# Fitting a nanobody to a Bacteroidota sorting domain

A site made of β-strands, loops and short helices, with greasy side chains beside charges of both signs, poses an awkward problem. A binder has to cover the nonpolar surface while compensating every polar group it takes out of water. The target here was a secretion system C-terminal sorting domain-containing protein from Bacteroidota, and the binder was a nanobody (VHH). Nothing was tested at the bench; all structures and effects on binding were model predictions.

Target sequence: MSLGNVKLSAHADLPSIGIVDLGPTFSINPNPVSGTFFYVNLNFTEAQYPEAVIVINDILGKVVFSYTIRKSDYATSQIRVDLSDVMLDKGIYFLQIKSGDATKTLKLAIR

Starting nanobody: DVQLVESGGGLVQPGGSLRLSCAASESNFRYDNMAWYRQGPGEQRELVAVITFQGNTNYADSVKGRFTISRDNAKNMVYLLMSNLRPEDTAVYYCNRGRQEPWGQGTQVTVSS

Predicted complex (target, then binder):
């Protein structure tokens, strides 16, 4: 469905409230991350955005972490992301959740 | 929801070899960084080897040159080939997706003469 990119027509009716696709929205806690892990809290269901994946990119767009959201993660709506085995430098990263063509991105700061 | 199942452990003499297997029940495995960990008696769980979704590998210093991690995304499998085993490799071995709860039951490796 391409309604994630709402099209407005000057010839047609006003856009319907509630048809805007906000994507697989989520929050990150803590951010900045100063310890070895953080939580991703999902604001969507499996039915809305199935087989979603978490992808973390550095500022150059290089993927430095990837994780497939599982059925149990959807059930709790919370994922503990542990960074202790990943050698990430301190800095700014971008965390994306993707499901099919749908994407939502937040900034992740690692201290 | 069966997440990850470890197998292939056993009793082996020093210098021997074992191949551990990790089966994932979910089909979208190819995007996951996967790793093997081990926990000896009275010890904390420690990283043994990691394989990224891109296929890059890294190993704990204590196992470099002896252990090989690999993956088969078509079969949703991760493997740990252990060669030249030593008594200090005795542990329960676990696979995981970045230290995610819950952990599996693991597979026991015992290296003893």
């Amino acid at each position: 469905m391409s309604l994630g990119n709402v099209k407005l027509s000057a010839h047609a009716d006003l856009p319907s409230i509630g048809i805007v696709d906000l994507g697989p929205t989520f929050s990150i806690n803590p951010n900045p991350v100063s310890g070895t892990f953080f939580y991703v809290n999902l604001n969507f269901t499996e039915a809305q955005y199935p087989e979603a994946v978490i992808v973390i990119n550095d500022i150059l767009g290089k993927v430095v972490f990837s994780y497939t959201i599982r059925k149990s993660d959807y059930a709790t709506s919370q994922i503990r992301v542990d960074l202790s085995d990943v050698m990430l430098d301190k800095g700014i990263y971008f965390l994306q959740i993707k499901s099919g063509d749908a994407t939502k991105t937040l900034k992740l700061a690692i201290r | 929801d069966v997440q990850l199942v470890e197998s292939g452990g056993g009793l082996v003499q020093p210098g021997g070899s074992l191949r551990l297997s990790c089966a994932a029940s979910e089909s979208n495995f190819r995007y996951d960084n996967m790793a093997w960990y081990r926990q000896g008696p009275g010890e904390q769980r420690e990283l043994v080897a990691v394989i990224t979704f891109q296929g890059n590998t890294n190993y704990a210093d204590s196992v470099k040159g002896r252990f090989t991690i690999s993956r088969d995304n078509a079969k949703n499998m991760v493997y740990l080939l252990m060669s030249n085993l030593r008594p200090e490799d005795t542990a329960v071995y676990y696979c995981n997706r970045g230290r995610q709860e819950p952990w599996g039951q693991g597979t026991q490796v015992t290296v003893s003469s």

Numbering runs sequentially along each chain, without an antibody scheme. Every edit was made in the binder, and each variant was built on and compared with the best design so far.

## Variant 1

The first edits were p.Asp32His and p.Asn33Ile in CDR1, plus p.Arg97Lys in CDR3. The starting nanobody had no reliable placement on the target, so the old residues had no assignable partners. The combination was predicted to weaken binding and was dropped. Its placement was also uncertain, leaving no structural explanation.

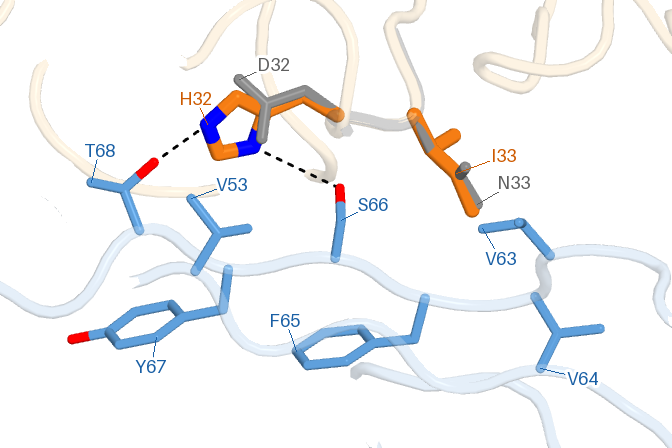
Edits p.Asp32His and p.Asn33Ile, with the old binder overlaid on the new pose, old side chains gray, new ones orange, and target residues including Phe65, Ser66 and Tyr67 blue. Throughout, dashed lines are the polar contacts of just the one model drawn; the text counts only contacts that most of the models share.

## Variant 2

Next, p.Glu26Tyr and p.Asn28His in CDR1 joined p.Arg97Phe, again at positions without known contacts. The calculation disfavored the set. Adding these rings produced no trustworthy pose, and the starting design stayed.

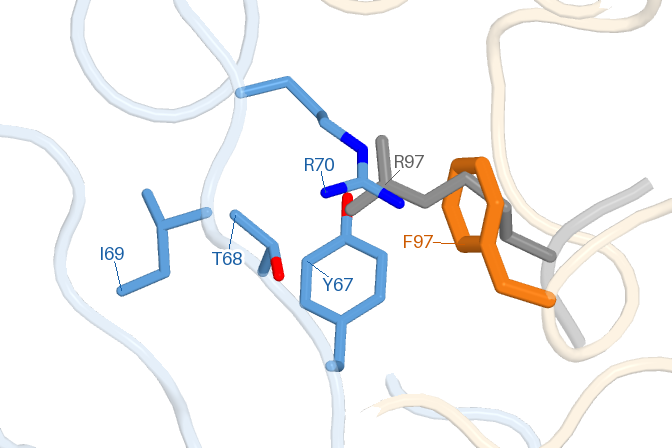
Edit p.Arg97Phe with target Tyr67, Thr68, Ile69 and Arg70.

## Variant 3

The edits p.Asp32Asn and p.Arg99Met each removed a charge whose partners, if any, were unknown. The result was a predicted loss. With the complex still unresolved, no contact could account for it.

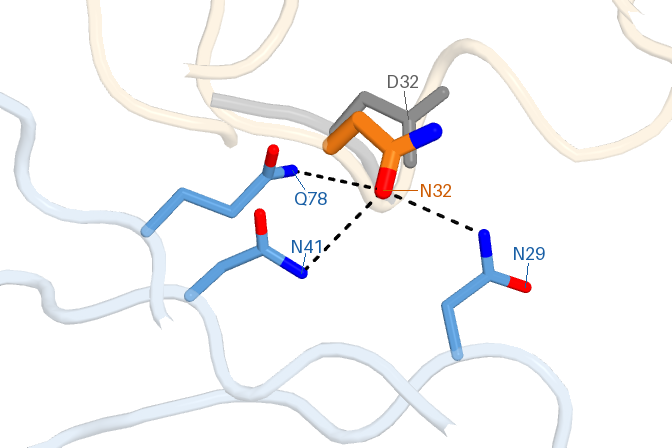
Edit p.Asp32Asn with target Asn29, Asn41 and Gln78, the old binder overlaid on the new pose.

## Variant 4

Each CDR received an edit: p.Asn33Thr, p.Gln54Glu and p.Gly98Pro. None of the old residues had defined contacts. The set was predicted to boost binding greatly and became the best design so far.

A credible pose emerged. Binder Thr33 lay against target Phe65 and hydrogen-bonded with target Ser66 through both side chain and backbone, including a main-chain pairing like that between β-strands. Binder Glu54 rested on target Val63, and binder Pro98 on target Val86. Threonine favors extended backbones and proline restricts loop motion, so the loops may have been better shaped for docking, although no edit was isolated.

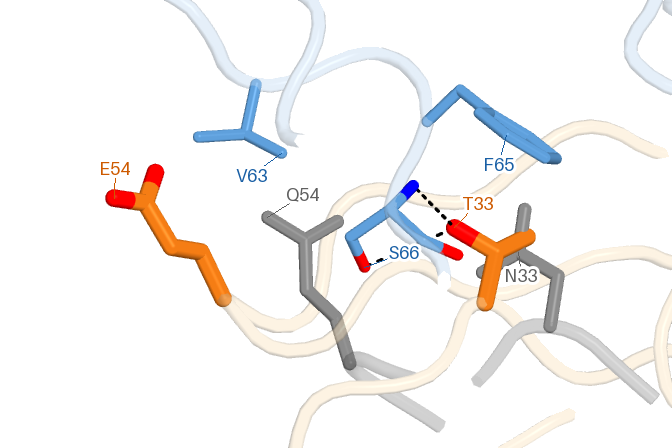
Edits p.Asn33Thr and p.Gln54Glu with target Val63, Phe65 and Ser66.

## Variant 5

The reversions p.Thr33Asn and p.Pro98Gly came with p.Gln100Asn in CDR3. The threonine had engaged target Phe65 and Ser66, the proline target Val86, and the glutamine target Tyr67 and Arg70. A large predicted loss followed, and the pose became uncertain again. Binder Glu54 was still present, suggesting that it could not hold the interface without help.

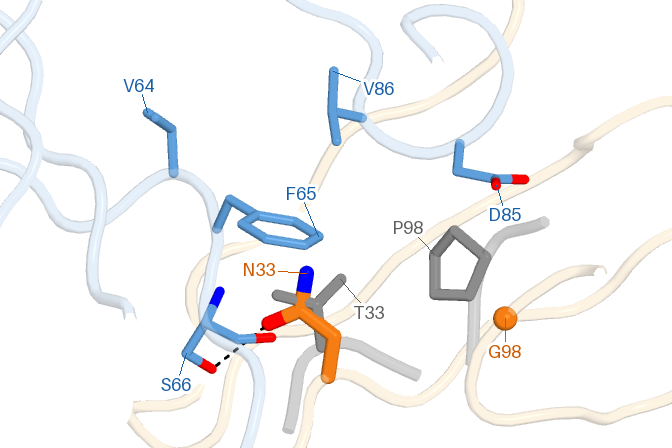
Edits p.Thr33Asn and p.Pro98Gly with target Phe65, Ser66, Asp85 and Val86.

## Variant 6

This variant paired p.Arg97Glu with p.Gln100Val. Binder Arg97 had pressed against the like-charged target Arg70, while binder Gln100 had hydrogen-bonded to that arginine and leaned on target Tyr67. The pair was strongly disfavored by the calculation.

Binder Glu97 and Asp32 both gained salt bridges to target Arg70, which the new valine only grazed. However, binder Tyr37 lost its packing on target Asp85, and binder Phe53 left target Val63 and Ser66. Better local charge pairing apparently did not repay the lost packing.

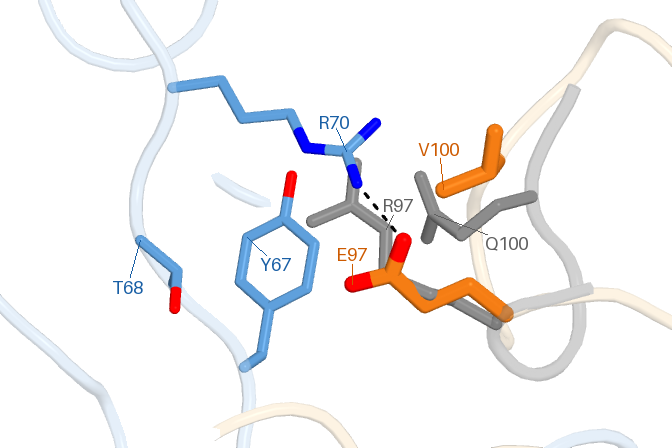
Edits p.Arg97Glu and p.Gln100Val with target Tyr67, Thr68 and Arg70.

## Variant 7

Here p.Tyr31Leu in CDR1 accompanied p.Gln100Asn. The tyrosine had touched target Val53 and bonded through its backbone to target Ser66; the glutamine had contacted target Tyr67 and Arg70. These edits were predicted to strengthen binding, and both were carried forward.

Binder Leu31 kept the backbone bond, while binder Asn100 hardly reached target Arg70. The pose shifted, giving up some packing on target Asp82, Asp85 and Val86. In exchange, binder framework residue Leu47 met target Val86, binder Val50 met target Met87, and binder Asn58 bonded to that methionine's backbone. The smaller side chains may have let the nanobody settle onto this hydrophobic loop.

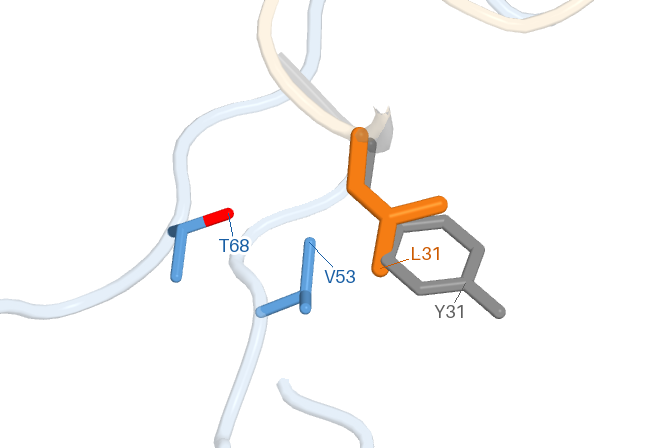
Edit p.Tyr31Leu with target Val53 and Thr68.

## Variant 8

The edits were p.Asp32Gly, p.Thr33Met and p.Arg99Tyr. The aspartate had hydrogen-bonded to target Thr68 and formed a salt bridge with target Arg70, and the threonine had paired with target Ser66. The arginine had lain on target Tyr67 and Ile79, with polar links to target Tyr67, Arg70, Asp73 and Arg80.

The set was predicted to diminish binding sharply. No dependable pose remained, plausibly because so much polar pairing was removed at once.

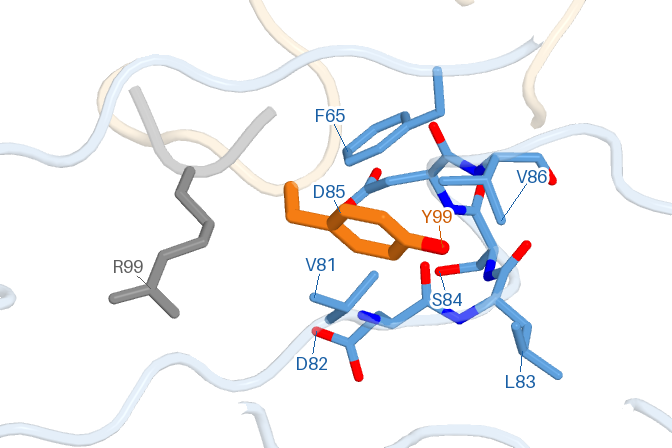
Edit p.Arg99Tyr overlaid on the earlier pose, with target Phe65 and Val81 through Val86.

## Variant 9

In CDR2, p.Thr52Ala and p.Phe53Tyr were combined with the CDR3 edit p.Arg97Pro. The threonine had covered target Val63 and Val64, the phenylalanine target Val63 and Ser66, and the arginine target Arg70. The calculation returned a predicted loss.

The alanine retained only target Val63, the tyrosine only target Ser66, and the proline scarcely met target Arg70. Thinner coverage of the valines was a likely contributor.

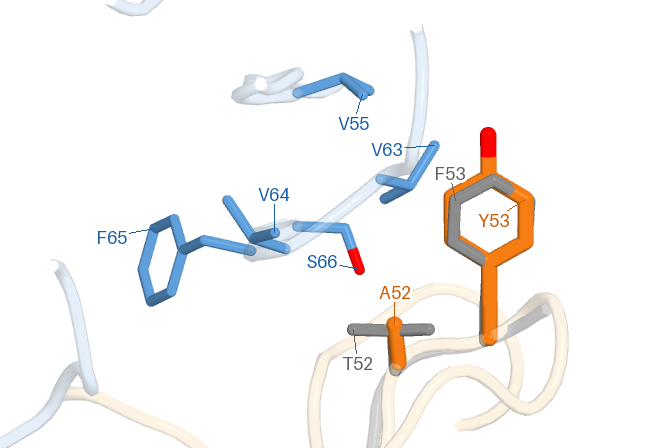
Edits p.Phe53Tyr and p.Thr52Ala with target Val55 and Val63 through Ser66.

## Variant 10

This set comprised p.Glu54Phe, p.Asn56Asp and p.Arg97His. The glutamate had touched target Val63 and the arginine target Arg70. The CDR2 asparagine had rested on target Lys62 and bonded to the backbone of target Val63. Binding was predicted to weaken greatly, and the nanobody could not be placed reliably. Aspartate lacks asparagine's side-chain hydrogen-bond donor, which was one possible cause.

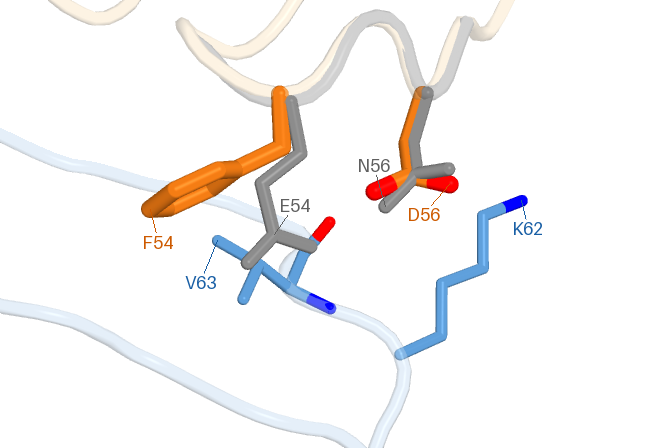
Edits p.Asn56Asp and p.Glu54Phe with target Lys62 and Val63.

## Variant 11

The edits p.Asn58Trp, p.Arg97Trp and p.Arg99Asp replaced partners of target Met87, Arg70 and the Tyr67/Asp73 region, respectively. They were heavily disfavored by the calculation, and no convincing pose was found. An aspartate at binder position 99 could have repelled target Asp73, though the bulky tryptophans might also have interfered.

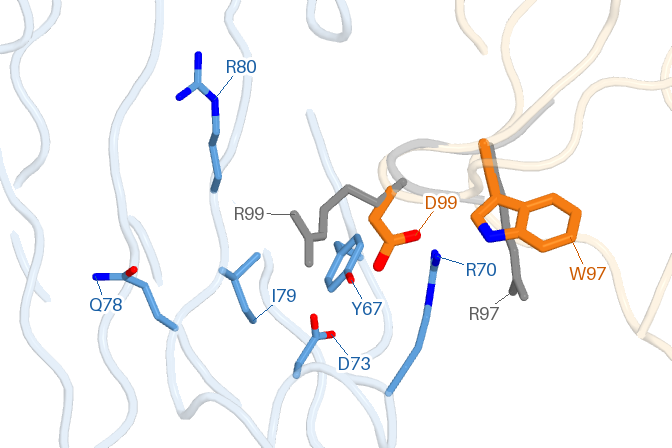
Edits p.Arg99Asp and p.Arg97Trp overlaid on the earlier pose, with target Tyr67, Arg70, Asp73 and Ile79.

## Variant 12

With p.Thr33Lys, p.Asn58Thr and p.Arg99Lys, the residues bonding to target Ser66, Met87 and Asp73 all changed. The predicted loss was large, and the docking became indeterminate. Lysine kept the charge at binder position 99 but lacked arginine's flat, hydrogen-bonding guanidinium group. That may have mattered, as may either companion edit.

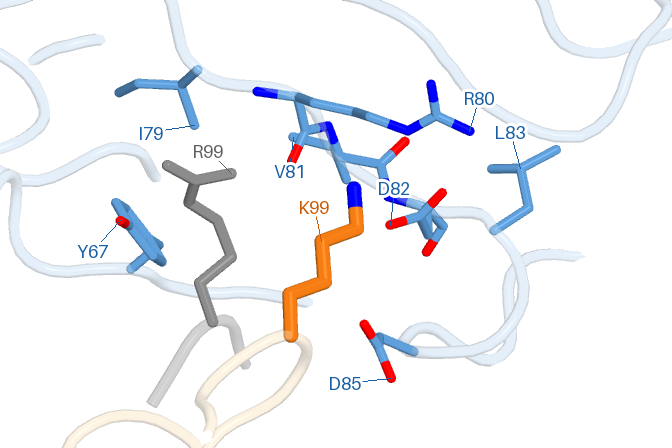
Edit p.Arg99Lys overlaid on the earlier pose, with target Tyr67, Ile79, Asp82 and Asp85.

## Variant 13

Next came p.Thr33Glu, p.Tyr59Phe and p.Arg97Ser. The threonine had paired with target Ser66, the CDR2 tyrosine had just brushed target Met87, and the arginine had adjoined target Arg70. The edits were predicted to diminish binding severely, leaving no secure pose. Asparagine, methionine, lysine and glutamate at binder position 33 had now all coincided with uncertain docking, suggesting a preference for small, β-branched threonine, though other edits were always present.

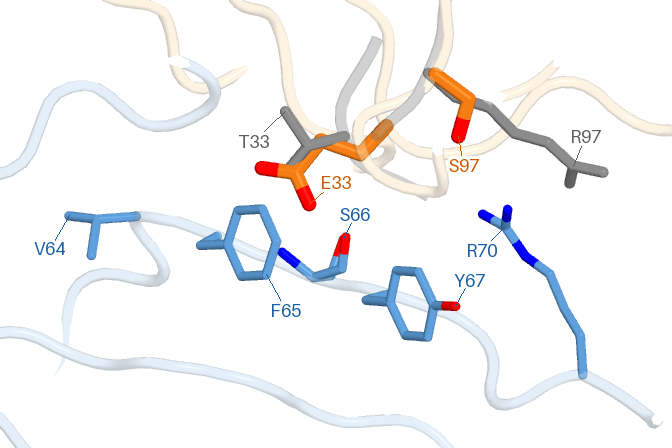
Edits p.Thr33Glu and p.Arg97Ser overlaid on the earlier pose, with target Phe65, Ser66 and Arg70.

## Variant 14

This variant combined p.Glu54Leu and p.Pro98Ala. The glutamate had sat on target Val63, while the proline had lain against target Phe65 and bonded through its backbone to target Arg70. The calculation strongly disfavored the pair.

The leucine still touched target Val63, but the alanine merely skimmed target Asp85. Binder Arg99 left target Tyr67 and Arg70 and formed a salt bridge with target Asp85, while binder Arg97 picked up target Tyr67 and Thr68. This rearrangement suggested that proline had been orienting CDR3.

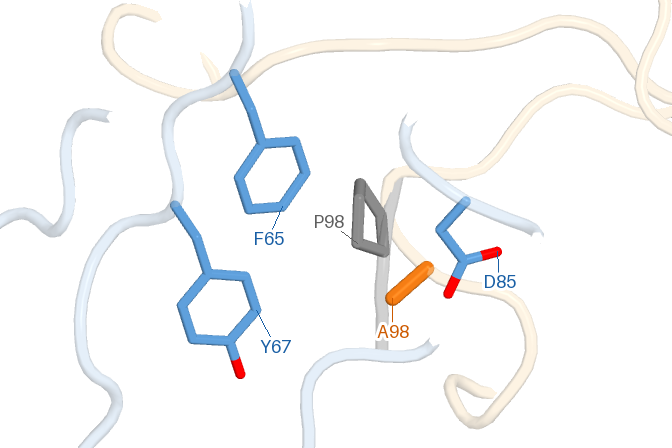
Edit p.Pro98Ala with target Phe65, Tyr67 and Asp85.

## Variant 15

The same positions, previously contacting target Val63, Phe65 and Arg70, received p.Glu54Tyr and p.Pro98Leu. Binding was predicted to weaken substantially.

The tyrosine kept target Val63, and the leucine reached target Phe65, Tyr67 and Asp85. Yet binder Arg99 lost its hydrogen bonds to target Arg70 and the backbone of target Arg80. Extra hydrophobic contact seemingly could not replace the loop geometry set by proline.

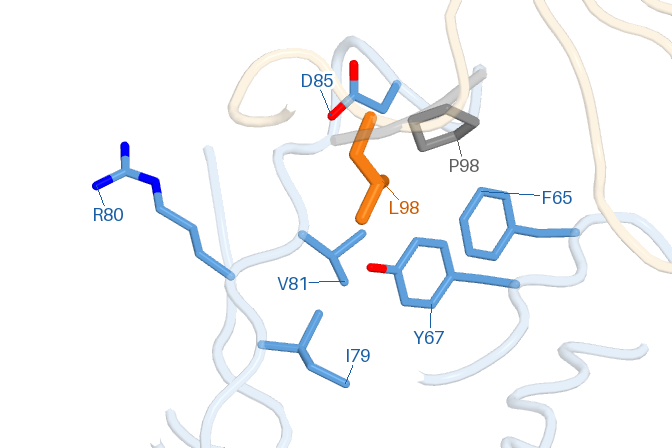
Edit p.Pro98Leu with target Phe65, Tyr67, Arg80 and Asp85.

## Variant 16

The edits p.Asp32Met and p.Asn56Gln changed the partner of target Thr68 and Arg70 and the partner of target Lys62 and Val63. A large predicted loss resulted, with no well-defined complex. Methionine could not reproduce the carboxylate's bonds, and the longer amide may have overshot the target backbone.

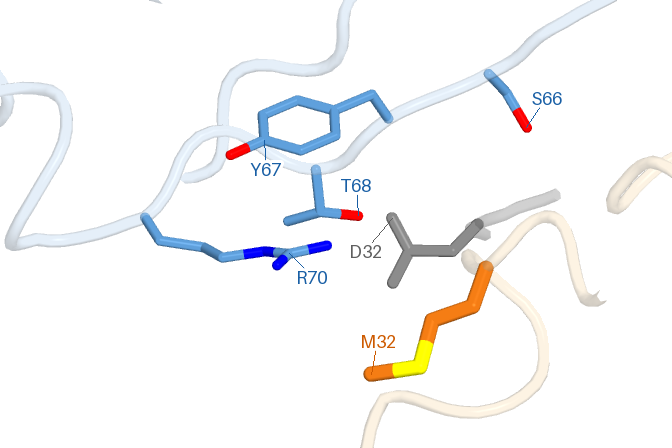
Edit p.Asp32Met overlaid on the earlier pose, with target Ser66, Tyr67, Thr68 and Arg70.

## Variant 17

Here p.Leu31Tyr joined p.Pro98Asn and p.Glu101Asp. The leucine's backbone had bonded to target Ser66, the proline had met target Phe65 and Arg70, and the CDR3 glutamate had lacked a steady partner. The set was predicted to diminish binding greatly.

The tyrosine regained target Val53, but the other new residues made only glancing contacts. Binder Arg99 again turned to target Asp85, while binder Leu47 left target Val86 and binder Asn58 lost its bond to target Met87. The edits probably disturbed CDR3 and undid part of the shift seen in variant 7.

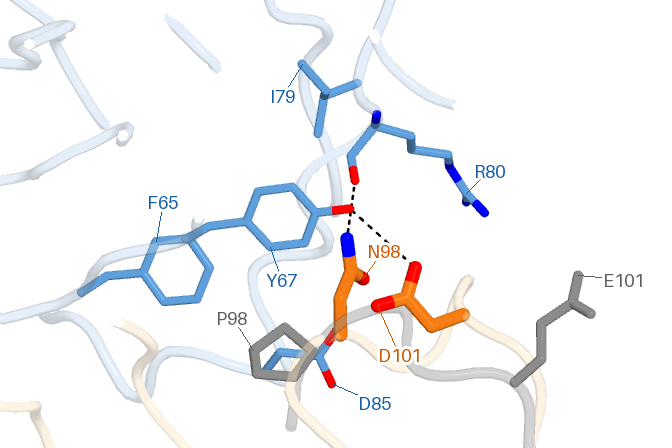
Edits p.Pro98Asn and p.Glu101Asp with target Phe65, Tyr67, Arg80 and Asp85.

## Variant 18

The edits were p.Asp32Asn, p.Asn56Asp and p.Asn100Met. In that order, the old residues had bonded to target Thr68 and Arg70, engaged target Lys62 and Val63, and grazed target Arg70. The calculation strongly disfavored the combination.

Binder Asn32 kept the hydrogen bonds to target Thr68 but lost the salt bridge. Binder Asp56 traded its bond to the target backbone for a salt bridge with target Lys62, and the methionine settled on target Tyr67. The pose shifted, pulling binder Leu47 and Val50 off the target's Val86/Met87 loop, a cost the new contacts apparently did not cover.

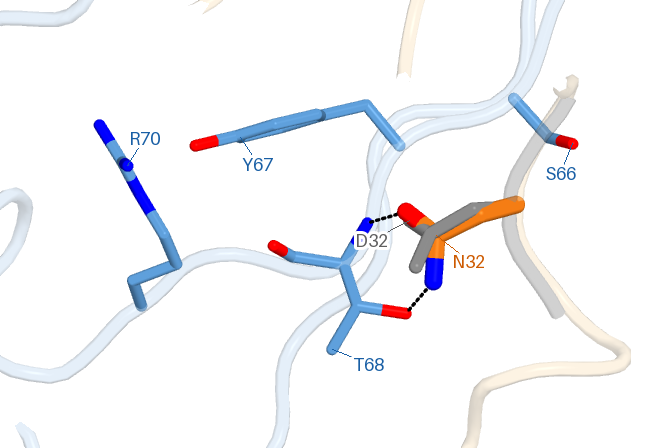
Edit p.Asp32Asn with target Ser66, Tyr67, Thr68 and Arg70.

## What this target wants from a binder

The overall best was variant 7, a large predicted gain over the start. It carried p.Tyr31Leu, p.Asn33Thr, p.Gln54Glu, p.Gly98Pro and p.Gln100Asn.

Final sequence: DVQLVESGGGLVQPGGSLRLSCAASESNFRLDTMAWYRQGPGEQRELVAVITFEGNTNYADSVKGRFTISRDNAKNMVYLLMSNLRPEDTAVYYCNRPRNEPWGQGTQVTVSS

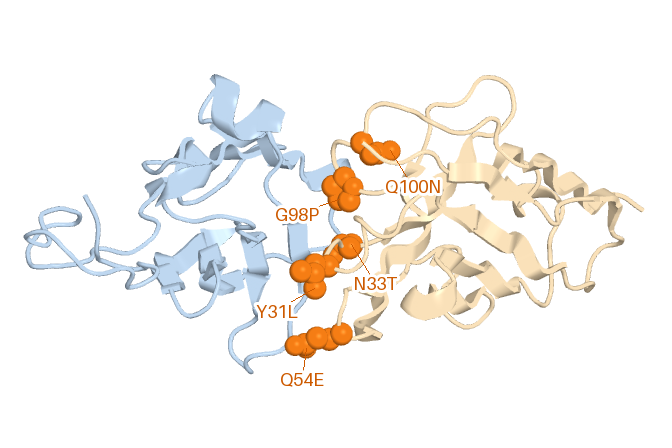
The whole final complex, with the target pale blue, the binder pale orange and side chains that differ from the start as orange spheres.

Because edits always came in groups, the preferences at single positions remain inferences. In CDR1, the predictions favored a compact Thr33 pairing with target Ser66, and an acidic Asp32 serving target Thr68 and Arg70. In CDR3, they favored a rigid Pro98 against target Phe65, followed by Arg99, long enough to lie across target Tyr67 and Ile79 while pairing with target Asp73.

Around that core, they favored binder Thr52, Phe53 and Glu54 covering target Val63, and neutral amides at binder positions 56 and 58 bonding to the target backbone. Hydrophobic binder Leu47 and Val50 covered the target's Val86/Met87 loop, a fit that accompanied the smaller Leu31 and Asn100 in the binder, and framework Tyr37 hydrogen-bonded to target Asp85.

The predictions disfavored every set that replaced binder Asp32, Thr33, Pro98 or Arg99. They also argued against adding salt bridges at the expense of packing or backbone hydrogen bonds: even the variant that relieved the like-charge contact between binder Arg97 and target Arg70 was a large predicted loss.